The starting design is a 76-residue minibinder against a TnsA endonuclease N-terminal domain-containing protein from Halomonas.

Target: MYTRTLRPSPVKHIYKFASHKNGNVQTVESSLEFNACFHFEYANEVRSFVAQPEGFYYQFEDRTCSYTPDFELFCHSGKKVFVEIKPPPEALKHDFIQRFTAKKKAVEMLGKELILVTDHQISSMPKLKNLKLINRYAGLYTEVVSRKKIYELIKKSHGLSIADISELCGADSAEVLVDVMWLVASGKVLINIDETFGCESLIWVGGGQ

Starting design: MEEVKAKKFAGFYVLSLFSKEQLEEVSRKMKKFSKKDKKRHDDEMAEWYEEAGGPTEEEMLNKVLEVVRKIAKDNE

The binder's opening loop lays F9, F12 and V14 against the target's strands and neighboring helices. Its first helix follows the target helix from H94 to K104, its second covers the target's P88 to H94, and its third reaches T118 and Q121 of the target. All structures and effects on binding here are computed, not measured. Each round changes binder residues in the baseline, the best design so far.

## Round 1

How does S27M/K31D change predicted binding? It leaves it about as is. In the first helix, M27 keeps serine's contact with target T101 and also reaches target Q98, to which D31 now hydrogen-bonds. Binder E57 loses its hydrogen bond to target T118. The exchange brings no net benefit, so the baseline stays.

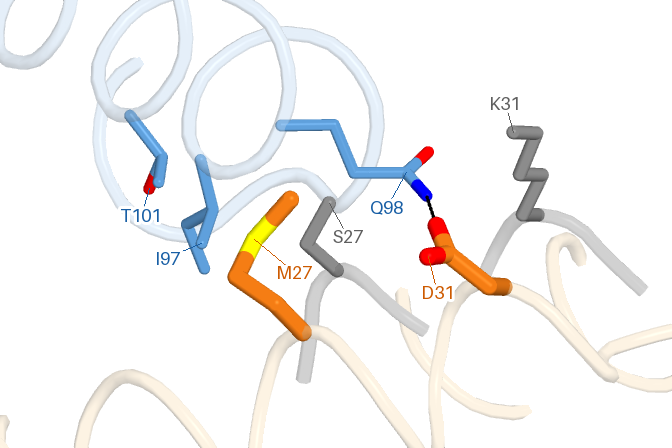
S27M/K31D beside target I97, Q98 and T101, with old side chains gray, new ones orange and target residues blue. These views use one predicted model apiece and draw its polar contacts as dashes; the text follows the consensus of the predictions, so the two can differ.

## Round 2

Would F18L/K20N/K38R be a step backward? No, the prediction is more like standing still. Loop position 18 stays off the target, and N20 only grazes target K104 and E108. In the second helix, R38 rests on target H94 as lysine does, one long, positive side chain replacing another. None is kept.

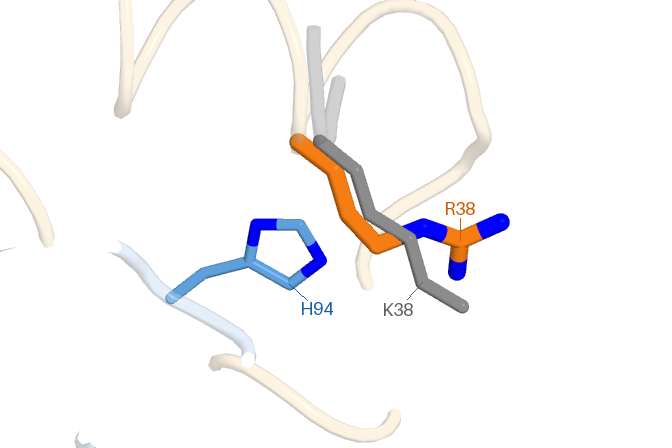
K38R beside target H94.

## Round 3

Would F12A/K38A/H41D compromise the binder's hold? Yes, the predicted loss is severe, and no reliable bound structure emerges. In the baseline, F12 nestles among target H39, F40, V117, Q121 and I122. Binder K38 and H41 lean on target H94, with H41 also hydrogen-bonding to the backbone of target L92. Shortening all three probably weakens two patches at once, though the blame cannot be divided. The baseline stays.

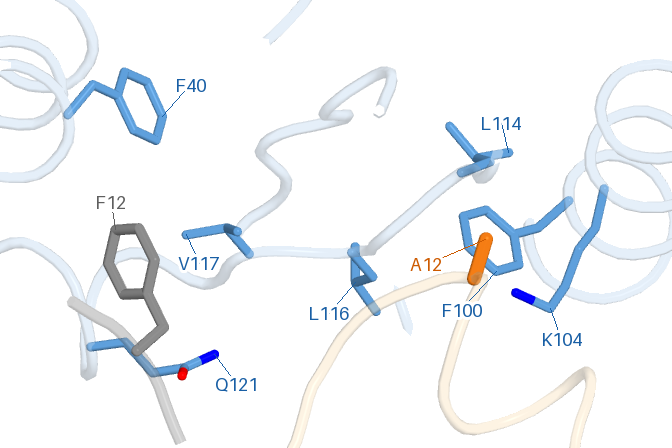
F12A laid onto the earlier pose, with target F40, V117, Q121 and nearby residues.

## Round 4

Is K7R/L23E/H41F expected to keep, gain or lose binding? It is likely to gain, and becomes the baseline. Loop residue 7, previously free, forms a salt bridge with target E113, despite the like charge of target K79 nearby. E23 gives up leucine's contact with target T101 but pairs with the positive target K104. F41 trades histidine's hydrogen bond for nonpolar contact with target I97, still touching H94.

Binder L15 also gains a backbone hydrogen bond with target L116, while binder S27 eases off target T101. Charge pairing and added packing may both help, but no change is tested alone.

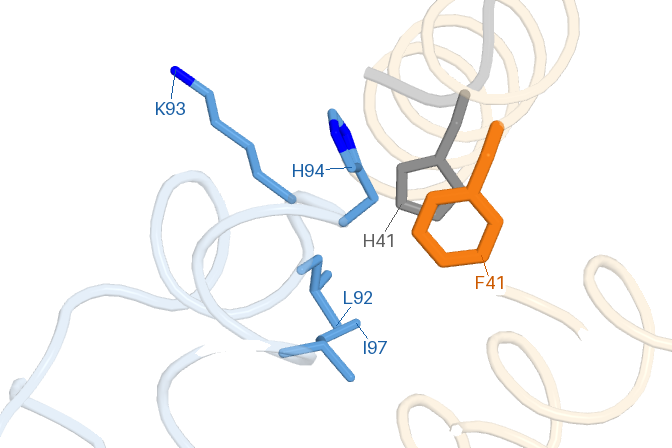
H41F beside target L92, K93, H94 and I97.

## Round 5

Is F12L/A52S predicted to gain or lose affinity? Probably neither. L12 keeps target H39, V117 and Q121 but lets go of F40 and I122, while binder Y13 settles against target Q121. Position 52, in the second helix, stays off the interface. A smaller hydrophobic side chain seems adequate at 12, but the baseline is unchanged.

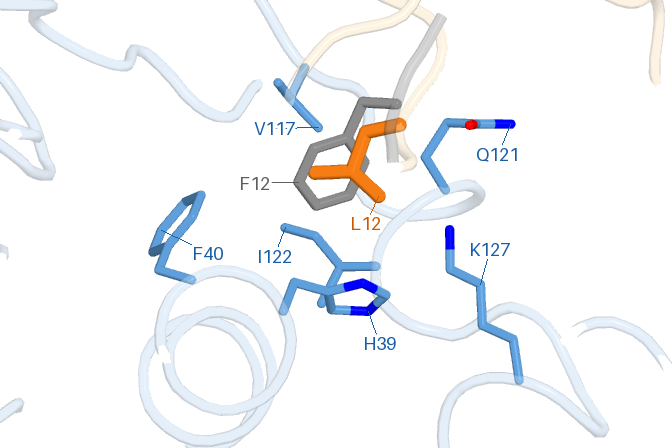
F12L among target H39, F40, V117, Q121, I122 and K127.

## Round 6

What does F12L/G54N do to modelled binding? It leaves it much the same. L12 again covers only part of phenylalanine's site. Loop residue N54 hydrogen-bonds to target H120, where glycine has no lasting contact. Such a bond may barely repay the water it displaces. Neither change is kept.

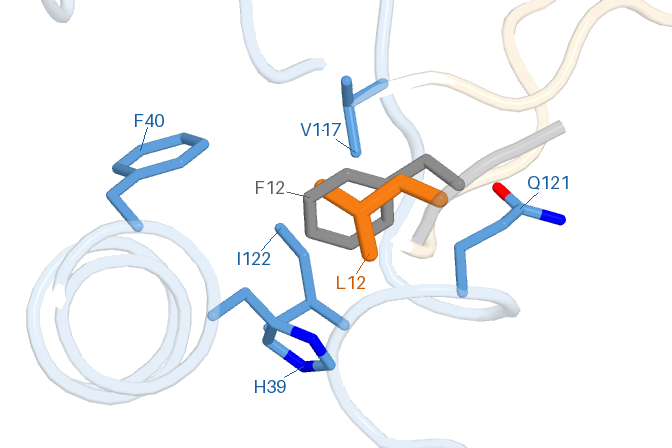
F12L among target H39, F40, V117, Q121 and I122.

## Round 7

Would K20Q/D42L/M45S set the binder back? Yes, predicted binding worsens sharply, and the model cannot place the binder with confidence. Baseline D42 lies against target K93 and H94, hydrogen-bonding to both the backbone and side chain of H94, which leucine's side chain cannot do. Serine is a small, polar substitute for M45 on target L92. Since K20 only brushes target E108, the second-helix changes are the likelier cause. All are discarded.

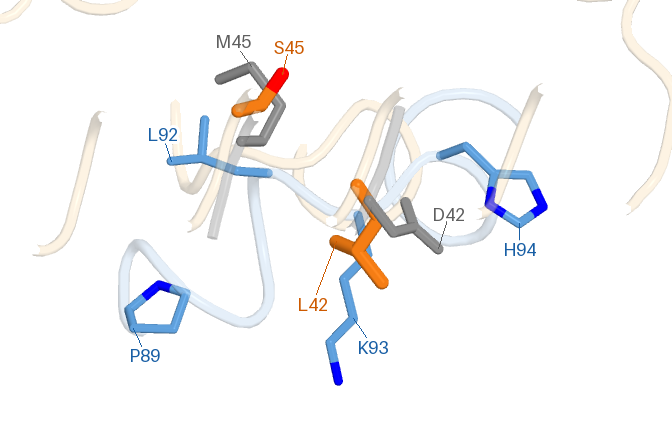
D42L/M45S laid onto the earlier pose, with target P89, L92, K93 and H94.

## Round 8

Would S16L/G54N loosen the binder's grip? Unlikely; the predicted hold stays about the same. In the opening loop, L16 swaps serine's contact with target F100 for the hydrophobic F96 and L116. N54 now only skims target H120, and binder E57 loses its bond to target T118. With no net advantage, the baseline stands.

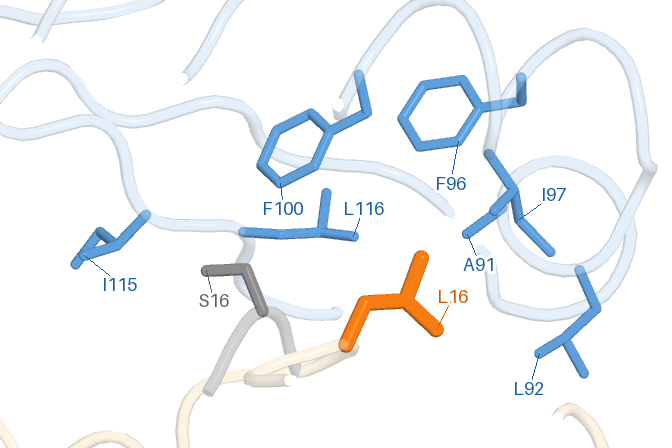
S16L near target F96, F100, L116 and their neighbors.

## Round 9

Should we expect F12L/Y13R/F41A to keep, gain or lose binding? It is likely to lose binding, and is dropped. L12 makes its familiar contacts, but R13 lacks tyrosine's backbone hydrogen bond to target Q121, and A41 no longer reaches target H94 or I97. Binder Y49 slips off target L92, while binder F9 gains target E45. Because F12L is tolerated earlier, suspicion falls on positions 13 and 41.

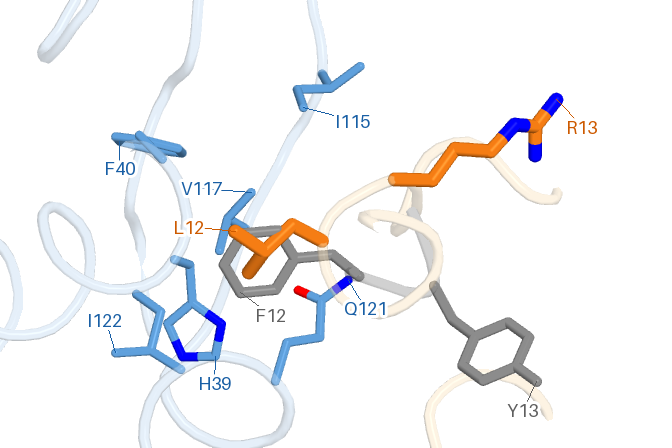
F12L/Y13R near target H39, F40, I115, V117, Q121 and I122.

## Round 10

Is S16G/E57F/M60L predicted to gain or lose affinity? It is expected to lose affinity, so the baseline stays. G16 loses contact with target F100, and binder L15 loses its backbone bond to target L116. In the third helix, F57 lies on target L116 and T118 but cannot reproduce glutamate's hydrogen bonds to T118 and Q121. L60 keeps methionine's contacts with target P88 and L92. Lost polar bonds and a floppier loop are both plausible causes.

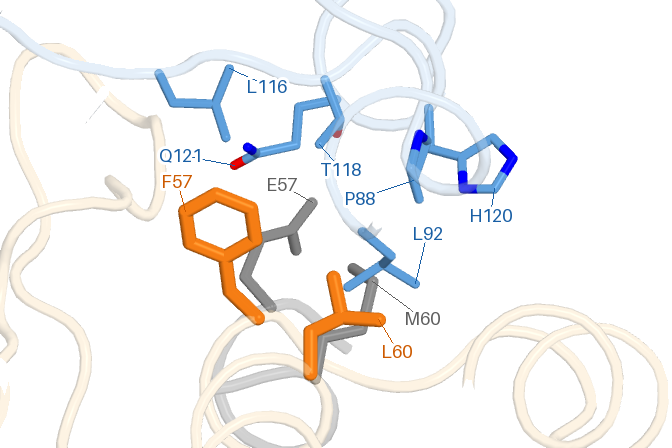
E57F/M60L near target P88, L92, L116, T118, H120 and Q121.

## Round 11

How does V14H/E23N/Y49M affect predicted binding? It erodes it. H14 keeps target I115 and adds L116. N23 touches target T101 and K104 and hydrogen-bonds to the T101 backbone, but, being neutral, forfeits the salt bridge. M49 keeps target L92 yet leaves P88 and P89, prolines that suit a flat aromatic ring. New hydrogen bonds from binder S16 and M30 to target L114 and Q98 apparently do not compensate. The variant is set aside.

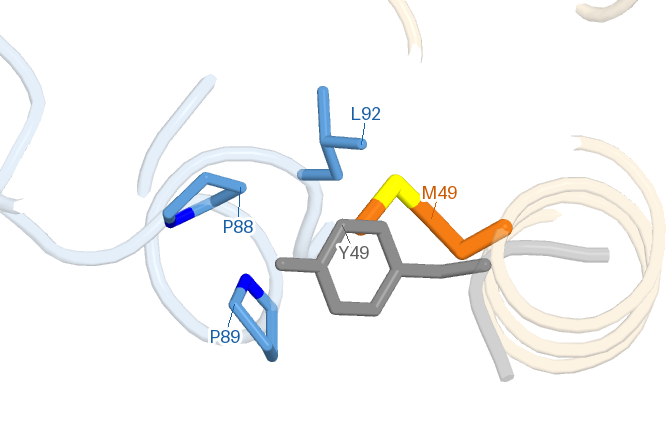
Y49M beside target P88, P89 and L92.

## Round 12

Would S27D/L61G be a step backward? No, predicted binding roughly stands still. D27 rests on target T101, which serine only grazes, and forms a salt bridge with target K105. Position 61, in the third helix, stays clear of the target, and binder L15 loses its backbone bond to target L116. The gain and loss may cancel, and the baseline remains.

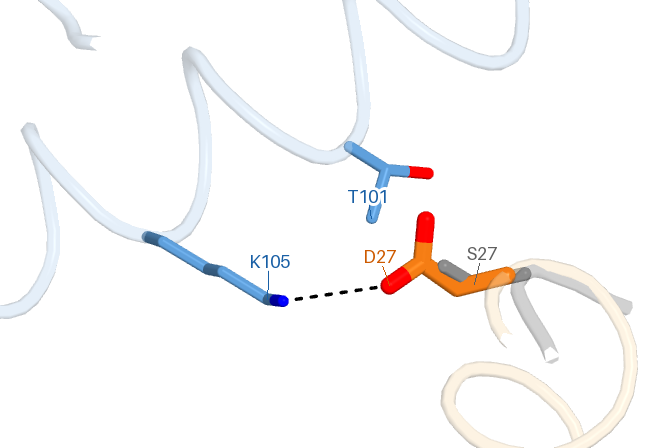
S27D beside target T101 and K105.

## Round 13

Would F12L/S16L compromise the hold on the target? Unlikely; it is predicted to stay about level. L12 retains target I122 this time, missing only F40, and L16 trades target F100 for L116. Binder F9 and Y13 gain packing on target E45 and Q121, while binder E57 loses its bond to target T118. Both loop positions seem to accept leucine, though neither change is adopted here.

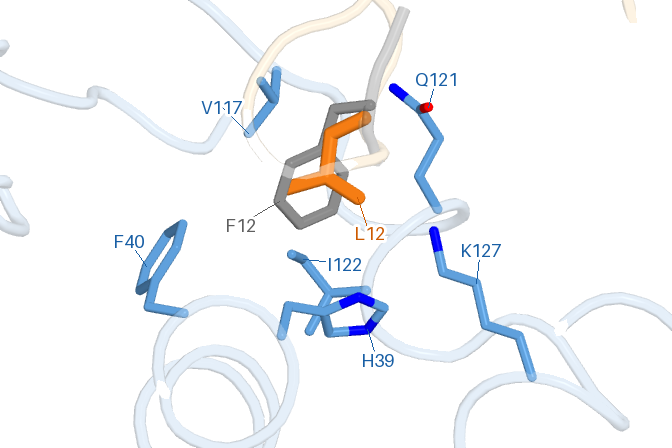
F12L among target H39, F40, V117, Q121, I122 and K127.

## Round 14

Is K20E/W48H expected to keep, gain or lose binding? It is likely to lose binding, and is not kept. Binder K20 and W48 make only glancing contact with target E108 and L92, respectively, and their replacements make no lasting contact. Binder S16 gains a bond to the backbone of target L114. The contacts explain little, though E20 could be repelled by target E108, or the bulky W48 could support the binder's fold.

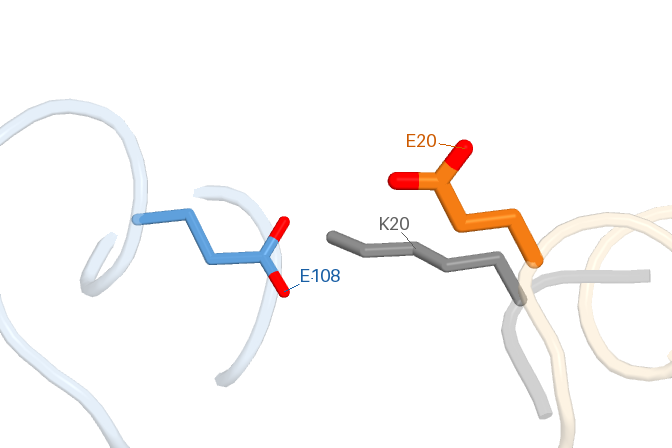
K20E near target E108.

## Round 15

Is F12L/L17N predicted to gain or lose affinity? It is expected to gain, and becomes the baseline. L12 contacts target H39, V117 and Q121, and binder Y13 leans on Q121, just as in round 5. That points toward L17N or the combination, yet neither leucine nor asparagine at 17 steadily touches the target. A polar residue may suit this loop position, but the contacts do not explain the gain.

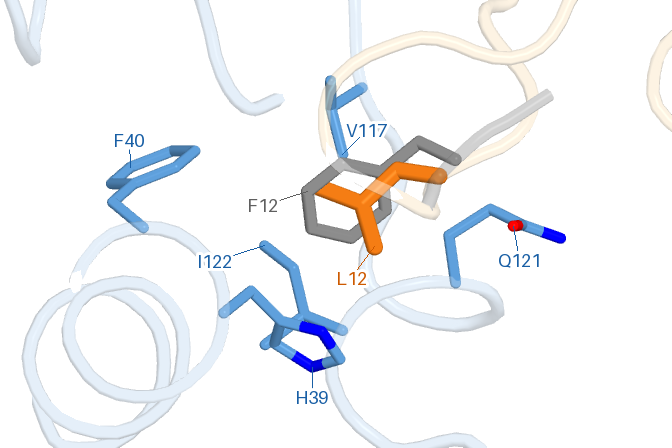
F12L among target H39, F40, V117, Q121 and I122.

## Round 16

What does V14G/L15F/Y49M do to computed binding? It erodes it, and the baseline stays. G14 gives up valine's contact with target I115, while F15 preserves leucine's interactions with target L116 and T118. M49 keeps target P88, P89 and L92 this time, but lacks tyrosine's hydrogen bond to H120. The binder shifts, and its Y13, S16 and E57 lose interactions with target Q121, L116 and T118, respectively. Glycine may loosen the loop, though the tyrosine's loss could also contribute.

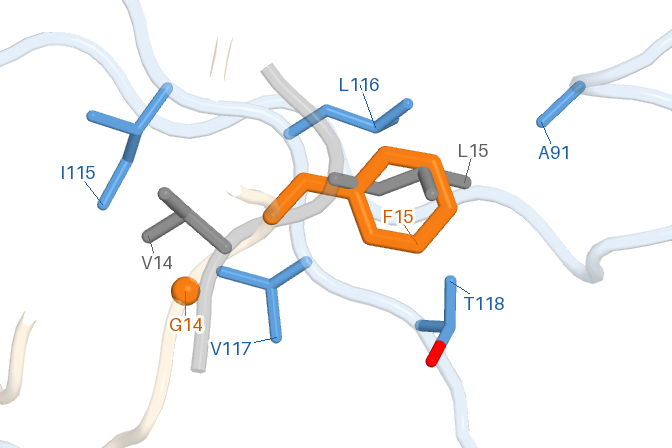
V14G/L15F near target A91, I115, L116, V117 and T118.

## What the target wants

The best design overall comes from round 15. It carries K7R/F12L/L17N/L23E/H41F and is predicted to bind better than the start, with a confidently modelled interface.

Final design: MEEVKARKFAGLYVLSNFSKEQEEEVSRKMKKFSKKDKKRFDDEMAEWYEEAGGPTEEEMLNKVLEVVRKIAKDNE

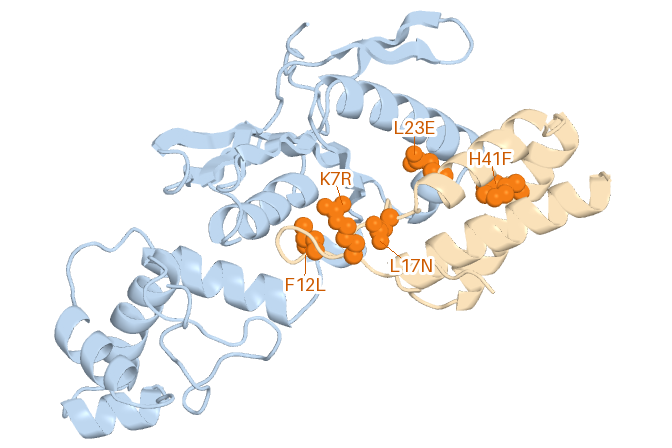
The whole final complex, with the target pale blue, the binder pale orange and side chains that differ from the start as orange spheres.

The predictions favor a binder loop that lays hydrophobic side chains along the target's strands: F9 and V14 on target I115, leucine or phenylalanine at 12 by target V117, and L15 on target L116. They favor keeping binder Y13 beside target Q121, and a polar N17 for reasons that remain unclear.

Around target P88 to I97, they favor binder F41 and Y49 for aromatic packing, M45 for nonpolar cover, and D42 for hydrogen bonds to target H94. Binder R7 and E23 meet opposite charges at target E113 and K104, and binder E57 supplies a polar partner for target Q121.

The variants predicted to suffer most shrink binder positions 12, 38 and 41 together, or replace D42 and M45. Glycine at 14 or 16, methionine at 49 and the K20E/W48H pair also merit caution, while extra contacts from 27 or 54 bring no evident benefit. Every round combines changes, so these preferences for individual positions remain inferences.